Tuning an antibody Fv against a DUF1330 protein

A tryptophan sat on a strand of the target, near a helical stretch bearing a pair of arginines. That target was a DUF1330 domain-containing protein from Pseudomonadota, possibly just one domain of it. Predicted interface scores lie behind every statement about binding here, and the structures were likewise computed rather than measured.

Target sequence: MALGDQEPVYMINLVRYRAEADYGGKAELAACTGREAYFQRYAPAFNQVAAGEDYSVFWVGNVRGVLVGTPDEAWDDIVIVRYSNFATLRRILENPAYEKNAALHRRAALADWKFIVTTQPDLPK

Starting Fv: VH: QVQLVESGGGSVQPGRSLRLSCEASGFDFFFSNMHWVRQPPGKGLEWVSSIEAIDGTTAYADSVKGRFTISRDNARNSLYLQMNSLRLEDTAFYYCAKFVRRDVFTGRDEDYWGQGTLVTVSS VL: QSVLTQPPSASGTPGQRVTISCSGSSSNIGRKGVYWYQQLPGTAPKLLIYRNSERFSGVPDRFSGSRSGTSASLAISGLRSEDEADYYCAAGDSSVRGKWVFGTGTKVTVL

The predicted pose of the binder on its target:
Amino acid sequence: MALGDQEPVYMINLVRYRAEADYGGKAELAACTGREAYFQRYAPAFNQVAAGEDYSVFWVGNVRGVLVGTPDEAWDDIVIVRYSNFATLRRILENPAYEKNAALHRRAALADWKFIVTTQPDLPK
Amino acid sequence: QVQLVESGGGSVQPGRSLRLSCEASGFDFFFSNMHWVRQPPGKGLEWVSSIEAIDGTTAYADSVKGRFTISRDNARNSLYLQMNSLRLEDTAFYYCAKFVRRDVFTGRDEDYWGQGTLVTVSS
Amino acid sequence: QSVLTQPPSASGTPGQRVTISCSGSSSNIGRKGVYWYQQLPGTAPKLLIYRNSERFSGVPDRFSGSRSGTSASLAISGLRSEDEADYYCAAGDSSVRGKWVFGTGTKVTVL
């Protein structure tokens, strides 16, 4: 199904953190966990890059377990961010400040992740 | 029309360096994970390296780790492979590739490969 | 150095069915979708099958794929002379994010 250019998008982040954030020895930053790097470094940097854009955190969930699945399907957190449309997301990510100030923290924080585009359907109610 | 055009191949002596380039057009390079795959003449395909869209996460085959560096320049729609400390076994055609993924706007799956550029390492 | 194992060759006469096996491990085929590429002489690989059994756009339905455990198979039914090519399986590998492995390749000859 093709995405419309006016539709709000709900970006699903499925994340698994590194035990220790891994900057490849290049960054002059205090040691921390992957989760700390994600929420204490990446998220503030992202918010600075995205300042003035029409986006909001829709949901943050700590995964407490997998009732049906295999161990390798386990994620640590689910983070959902709503953007007014896909162009809003693209503009934030294409900003040179994202690569310079934010991307390194996401890379250091995450052992694995999925970034999934969704739209909110009209549900019966 | 989609194109992936590799360049920068050539003949070099062992221990030297080369830098390969791949220019992309006709698809959404910014959101594409990009790969280098090599093929020694008359032999099979070998994955070499990848770089992910968005956060730039890189991965390398064990045979090249520490010697090769993948990078991308999104403003120029370009992918690079810096190859240092070249060895005889690095002789191959090097392909730039985008492996299949659904395009968000068209809903179609897309898989693209370049024509390859030859790297020859010989003394 | 991970590699997926394929038979080096396979052959058939026009109209026959040819199958190509691909053997991997729990970190690749056991967990990741399998891809199949066709490579005609002097050309870049072209995708036939992805996610084990999904045909890529424009690929005839006489090509089919399957996976069982850590092994996969490509089948070519109704073999034609234009199917003479090299065939490679490939998969992502969960040992490292973004890592991929290719099969050793199978040369299909149409007799």

Numbering runs sequentially along each chain. Swaps and residues marked heavy or light belong to the antibody; other residues are the target's. Each mutant was built on and compared with the best design so far, called the reference.

The first mutant combined heavy Asp55Glu with light Ser95Gly. Heavy Asp55 lay against Arg106, Arg107 and Trp113, hydrogen bonding to the last two; light Ser95 had no steady contact. The pair ranked worse. Glutamate formed a salt bridge with Arg106 but lost the Trp113 hydrogen bond, and heavy Ile54 left Leu93 and Tyr98, suggesting that the longer acid disturbed its neighbor.

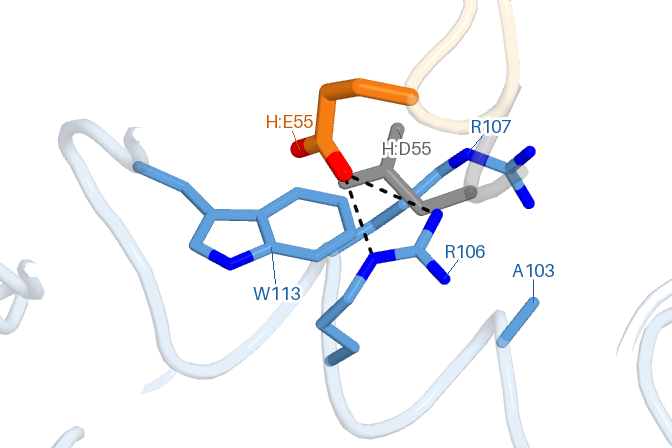
Heavy Asp55Glu, old side chain gray and new orange, with target Ala103, Arg106, Arg107 and Trp113 in blue. The close-ups each come from a single predicted structure, whose polar contacts are dashed; the description keeps to bonds found in a majority of the models.

Heavy Asp55Leu changed the same position, alongside heavy Phe105Tyr, whose original ring rested on Phe86. The modelled interface improved, making this the reference. Leucine kept the backbone hydrogen bond to Arg107 and packed against Ala103, both arginines and Trp113. Arginine has a greasy stem, which may explain the fit. However, the tyrosine stayed on Phe86 and gained a backbone hydrogen bond with Leu3, so either swap could have helped.

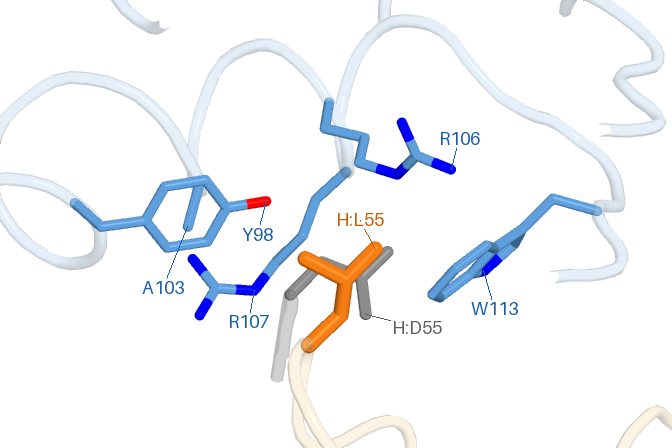
Heavy Asp55Leu with target Tyr98, Ala103, Arg106, Arg107 and Trp113.

Next came heavy Phe30Leu and light Arg97Lys. The phenylalanine covered Arg90, Leu93 and Glu94, while the arginine bridged to Asp112 and hydrogen bonded to the Trp113 backbone. The calculation disfavored this mutant. Leucine only grazed the helix, and lysine kept the salt bridge without the hydrogen bond, so ring size and the branched guanidinium group may both have mattered.

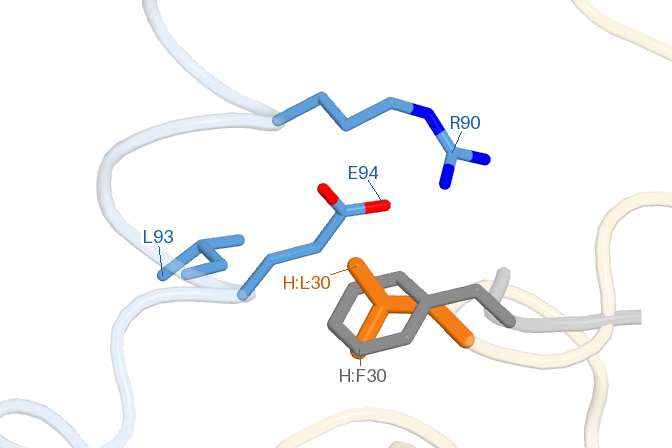
Heavy Phe30Leu with target Arg90, Leu93 and Glu94.

Heavy Leu55Asn replaced the leucine spanning Ala103, the arginine pair and Trp113, and heavy Gly107Tyr replaced a glycine that brushed Met1 and Ala2. Predicted affinity fell. Asparagine hydrogen bonded to Arg106 and stayed on Trp113 but lost Ala103 and Arg107. The tyrosine reached Met1, apparently without compensating.

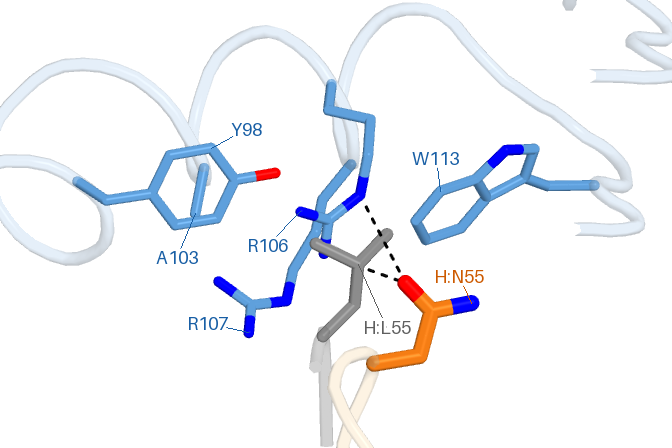
Heavy Leu55Asn with target Tyr98, Ala103, Arg106, Arg107 and Trp113.

That leucine was changed again in heavy Leu55Glu, paired with light Arg31Ala at a salt bridge to Asp72. This came out behind in the prediction. Glutamate bridged to Arg106 but covered less of the patch, and alanine made no steady contact. Either loss could have been responsible.

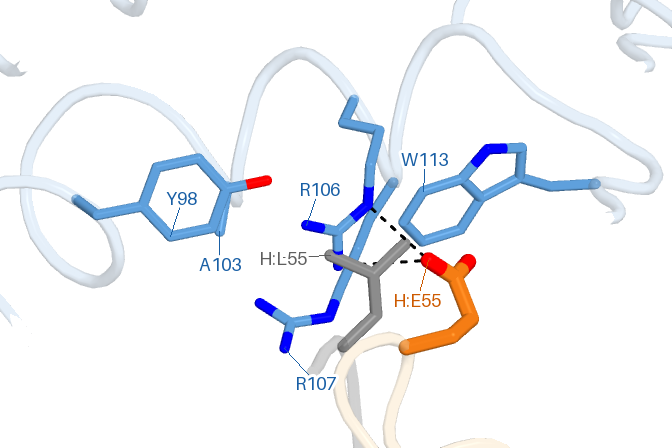
Heavy Leu55Glu with target Tyr98, Ala103, Arg106, Arg107 and Trp113.

Heavy Gly56Ser and light Trp100Leu altered residues with no steady hold on the target. The mutant ranked better and became the reference. Neither new side chain made lasting contact, so the contacts do not explain the gain.

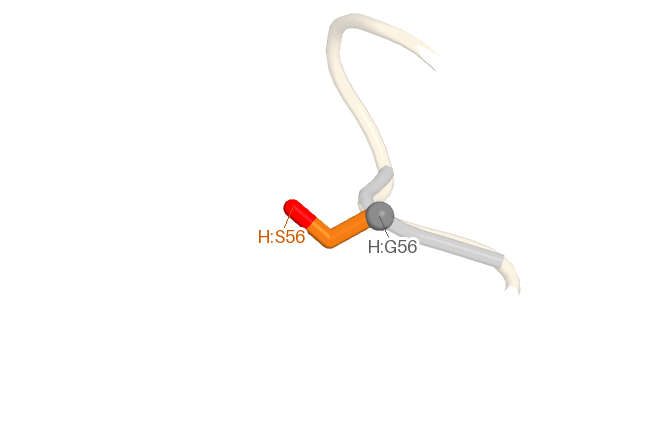
Heavy Gly56Ser, with no target residue near enough to draw.

Heavy Leu55Pro and light Arg97Gly involved the leucine by the arginine pair and the arginine holding Asp112 and Trp113. The modelled interface deteriorated sharply. Proline retained only Trp113, and glycine had no steady partner. Proline lacks a backbone NH, which may explain the missing hydrogen bond to Arg107.

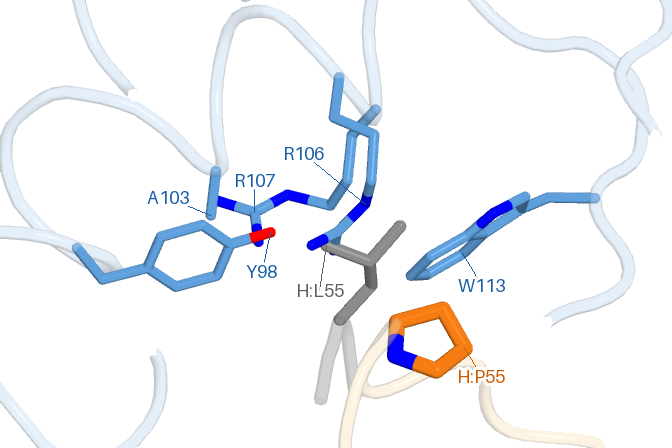
Heavy Leu55Pro with target Tyr98, Ala103, Arg106, Arg107 and Trp113.

Heavy Phe31Gln took away the ring on Phe86, Arg90 and Leu93, while heavy Ile54Trp enlarged the residue against Leu93, Trp113 and Phe115. Together they ranked far worse. Glutamine found no steady contact, tryptophan missed Trp113, and heavy Leu55 lost Ala103. This largely hydrophobic surface probably needed nonpolar side chains of matching size.

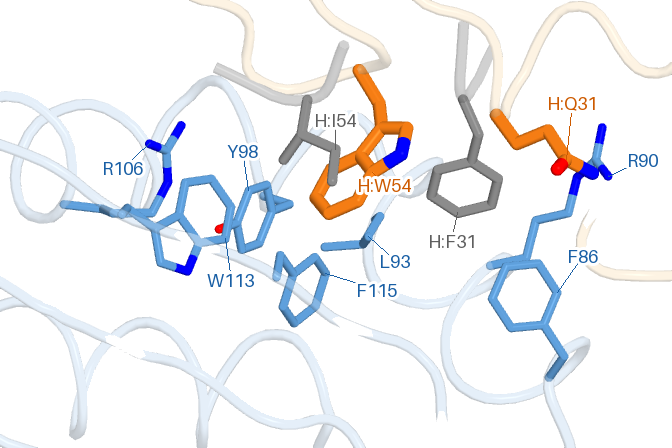
Heavy Ile54Trp and Phe31Gln with target Phe86, Arg90, Leu93, Trp113 and Phe115.

In heavy Thr57Ile with heavy Asp103Ser, neither original residue touched the target consistently. Predicted affinity rose, and both swaps joined the reference. Isoleucine merely skimmed Trp113, and serine had no steady contact. Elsewhere, heavy Phe30 gained packing on Arg90, and heavy Val104 settled against Leu3, taking over the backbone hydrogen bond from heavy Tyr105. The benefit may have come indirectly from loop positioning.

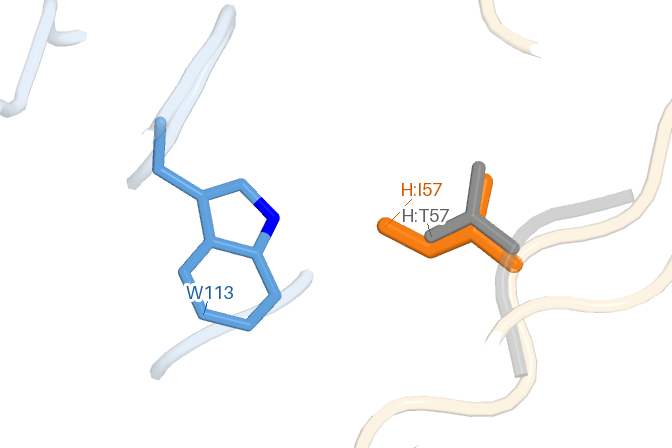
Heavy Thr57Ile with target Trp113.

Heavy Val104Trp was tried with light Arg97Ile. The valine sat among Leu3, Phe86 and Val117, and the arginine still held Asp112 and Trp113. The calculation strongly disfavored the result. Tryptophan additionally reached Gly4 and Val9, but the Leu3 backbone bond vanished and heavy Tyr105 left Phe86 and Arg90, perhaps through crowding. Isoleucine touched Asp112 but could supply neither of arginine's polar bonds.

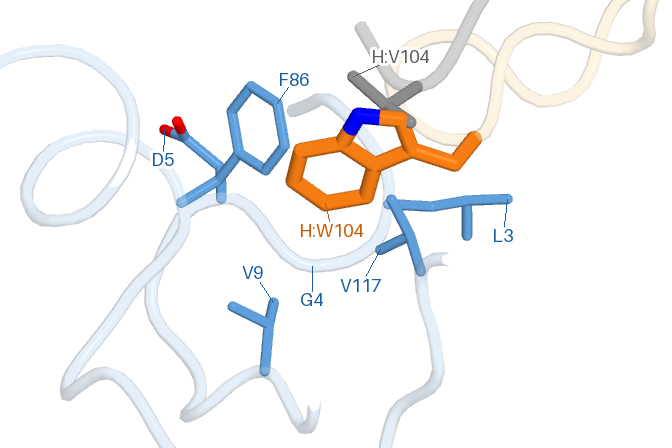
Heavy Val104Trp with target Leu3, Gly4, Val9, Phe86 and Val117.

Heavy Leu55Asp and heavy Ile57Thr restored starting residues, in place of the leucine on the arginine patch and the isoleucine skimming Trp113. The prediction put this mutant behind. Aspartate regained the Trp113 hydrogen bond but lost Ala103 and Arg106, while threonine just brushed Arg107. Nonpolar coverage seemed preferable, though the two swaps were not separated.

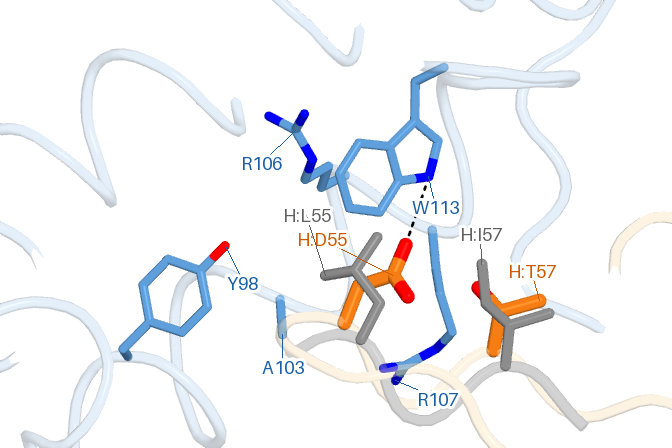
Heavy Leu55Asp and Ile57Thr with target Tyr98, Ala103, Arg106, Arg107 and Trp113.

Heavy Phe31Trp and heavy Tyr105Trp enlarged two rings on Phe86; the first also touched Arg90 and Leu93, and the second hydrogen bonded to Arg90. Predicted affinity dropped. Heavy Trp31 added Leu89 and a hydrogen bond to Glu94, but heavy Trp105 only packed against Arg90. Heavy Phe30 lost Arg90, and heavy Asp28 ended up near the like-charged Glu94, possibly offsetting the gains.

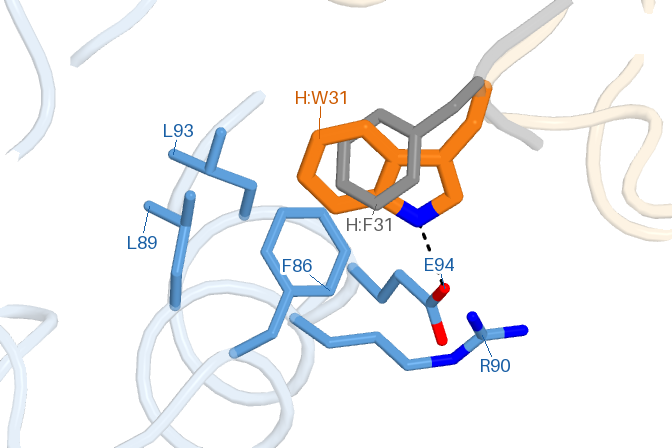
Heavy Phe31Trp with target Phe86, Leu89, Arg90, Leu93 and Glu94.

Heavy Phe31Trp, at the same Phe86 patch, was then paired with heavy Leu55Ile, at the arginine pair. This ranked worse. Isoleucine kept leucine's contacts and added Tyr98, but heavy Val104 lost Val117. The changes at heavy Phe30 and heavy Asp28 recurred, casting suspicion on the shared tryptophan without clearing the isoleucine.

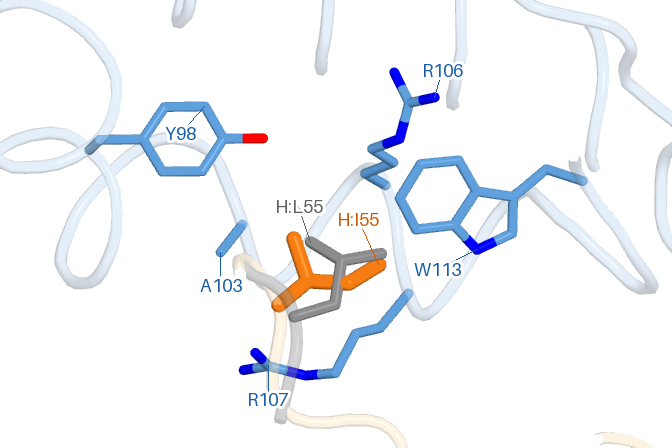
Heavy Leu55Ile with target Tyr98, Ala103, Arg106, Arg107 and Trp113.

Heavy Asp28Ser replaced the salt bridge partner of Arg90, and heavy Thr106Pro replaced a residue grazing Ala2. The mutant fell far behind in the prediction and could not be placed reliably on the target. Lost charge pairing or a constrained loop was plausible, but there were no dependable contacts to judge by.

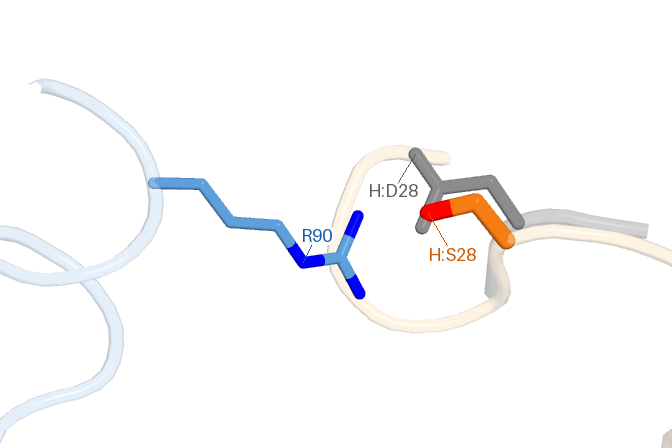
Heavy Asp28Ser with target Arg90, the mutant laid onto the reference's pose.

Heavy Phe30Asn and heavy Leu55Ser put small polar groups where a ring had covered Arg90, Leu93 and Glu94 and leucine had spanned Ala103, the arginines and Trp113. The modelled interface deteriorated greatly. Asparagine hydrogen bonded to Glu94, and serine made a backbone bond to Arg106 while staying on Trp113. Heavy Val104 also left Leu3. The new bonds apparently could not replace the packing.

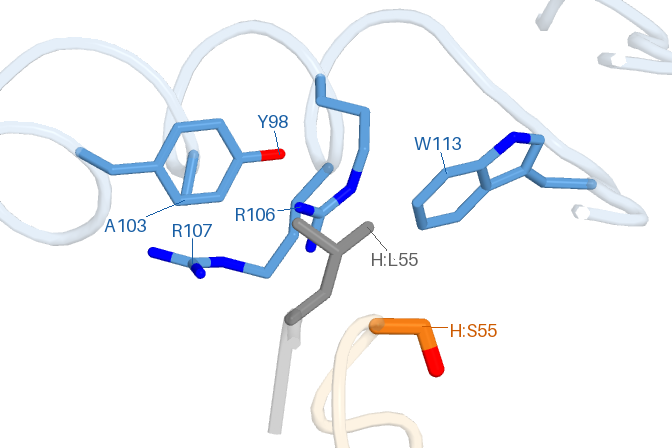
Heavy Leu55Ser with target Tyr98, Ala103, Arg106, Arg107 and Trp113.

The best design carried heavy Asp55Leu, Gly56Ser, Thr57Ile, Asp103Ser and Phe105Tyr, plus light Trp100Leu. It ranked far better than the start, with a confidently predicted interface.

Final Fv: VH: QVQLVESGGGSVQPGRSLRLSCEASGFDFFFSNMHWVRQPPGKGLEWVSSIEAILSITAYADSVKGRFTISRDNARNSLYLQMNSLRLEDTAFYYCAKFVRRSVYTGRDEDYWGQGTLVTVSS VL: QSVLTQPPSASGTPGQRVTISCSGSSSNIGRKGVYWYQQLPGTAPKLLIYRNSERFSGVPDRFSGSRSGTSASLAISGLRSEDEADYYCAAGDSSVRGKLVFGTGTKVTVL

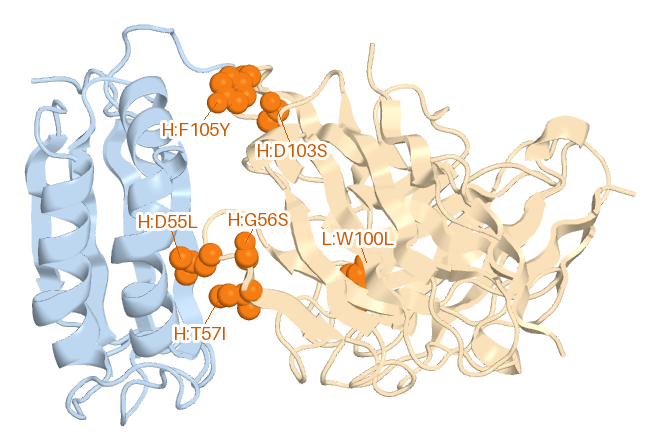
The final complex, target pale blue and antibody pale orange, with changed side chains as orange spheres.

Although no swap was tested alone, the predictions favored a well-fitted nonpolar core: phenylalanines at heavy 30 and 31 on the Arg90 and Leu93 helix, isoleucine at heavy 54 by Trp113 and Phe115, and leucine at heavy 55 across the arginine pair. Beside these, they favored compact valine at heavy 104 against Leu3, and tyrosine at heavy 105 on Phe86 and Arg90. The charges to keep were heavy Asp28 for Arg90, light Arg31 for Asp72, and light Arg97 for Asp112 and the Trp113 backbone. By the same calculations, the things to avoid were polar residues or proline at heavy 55, polar replacements for the phenylalanines, and tryptophans in the core, even when they reached more of the target.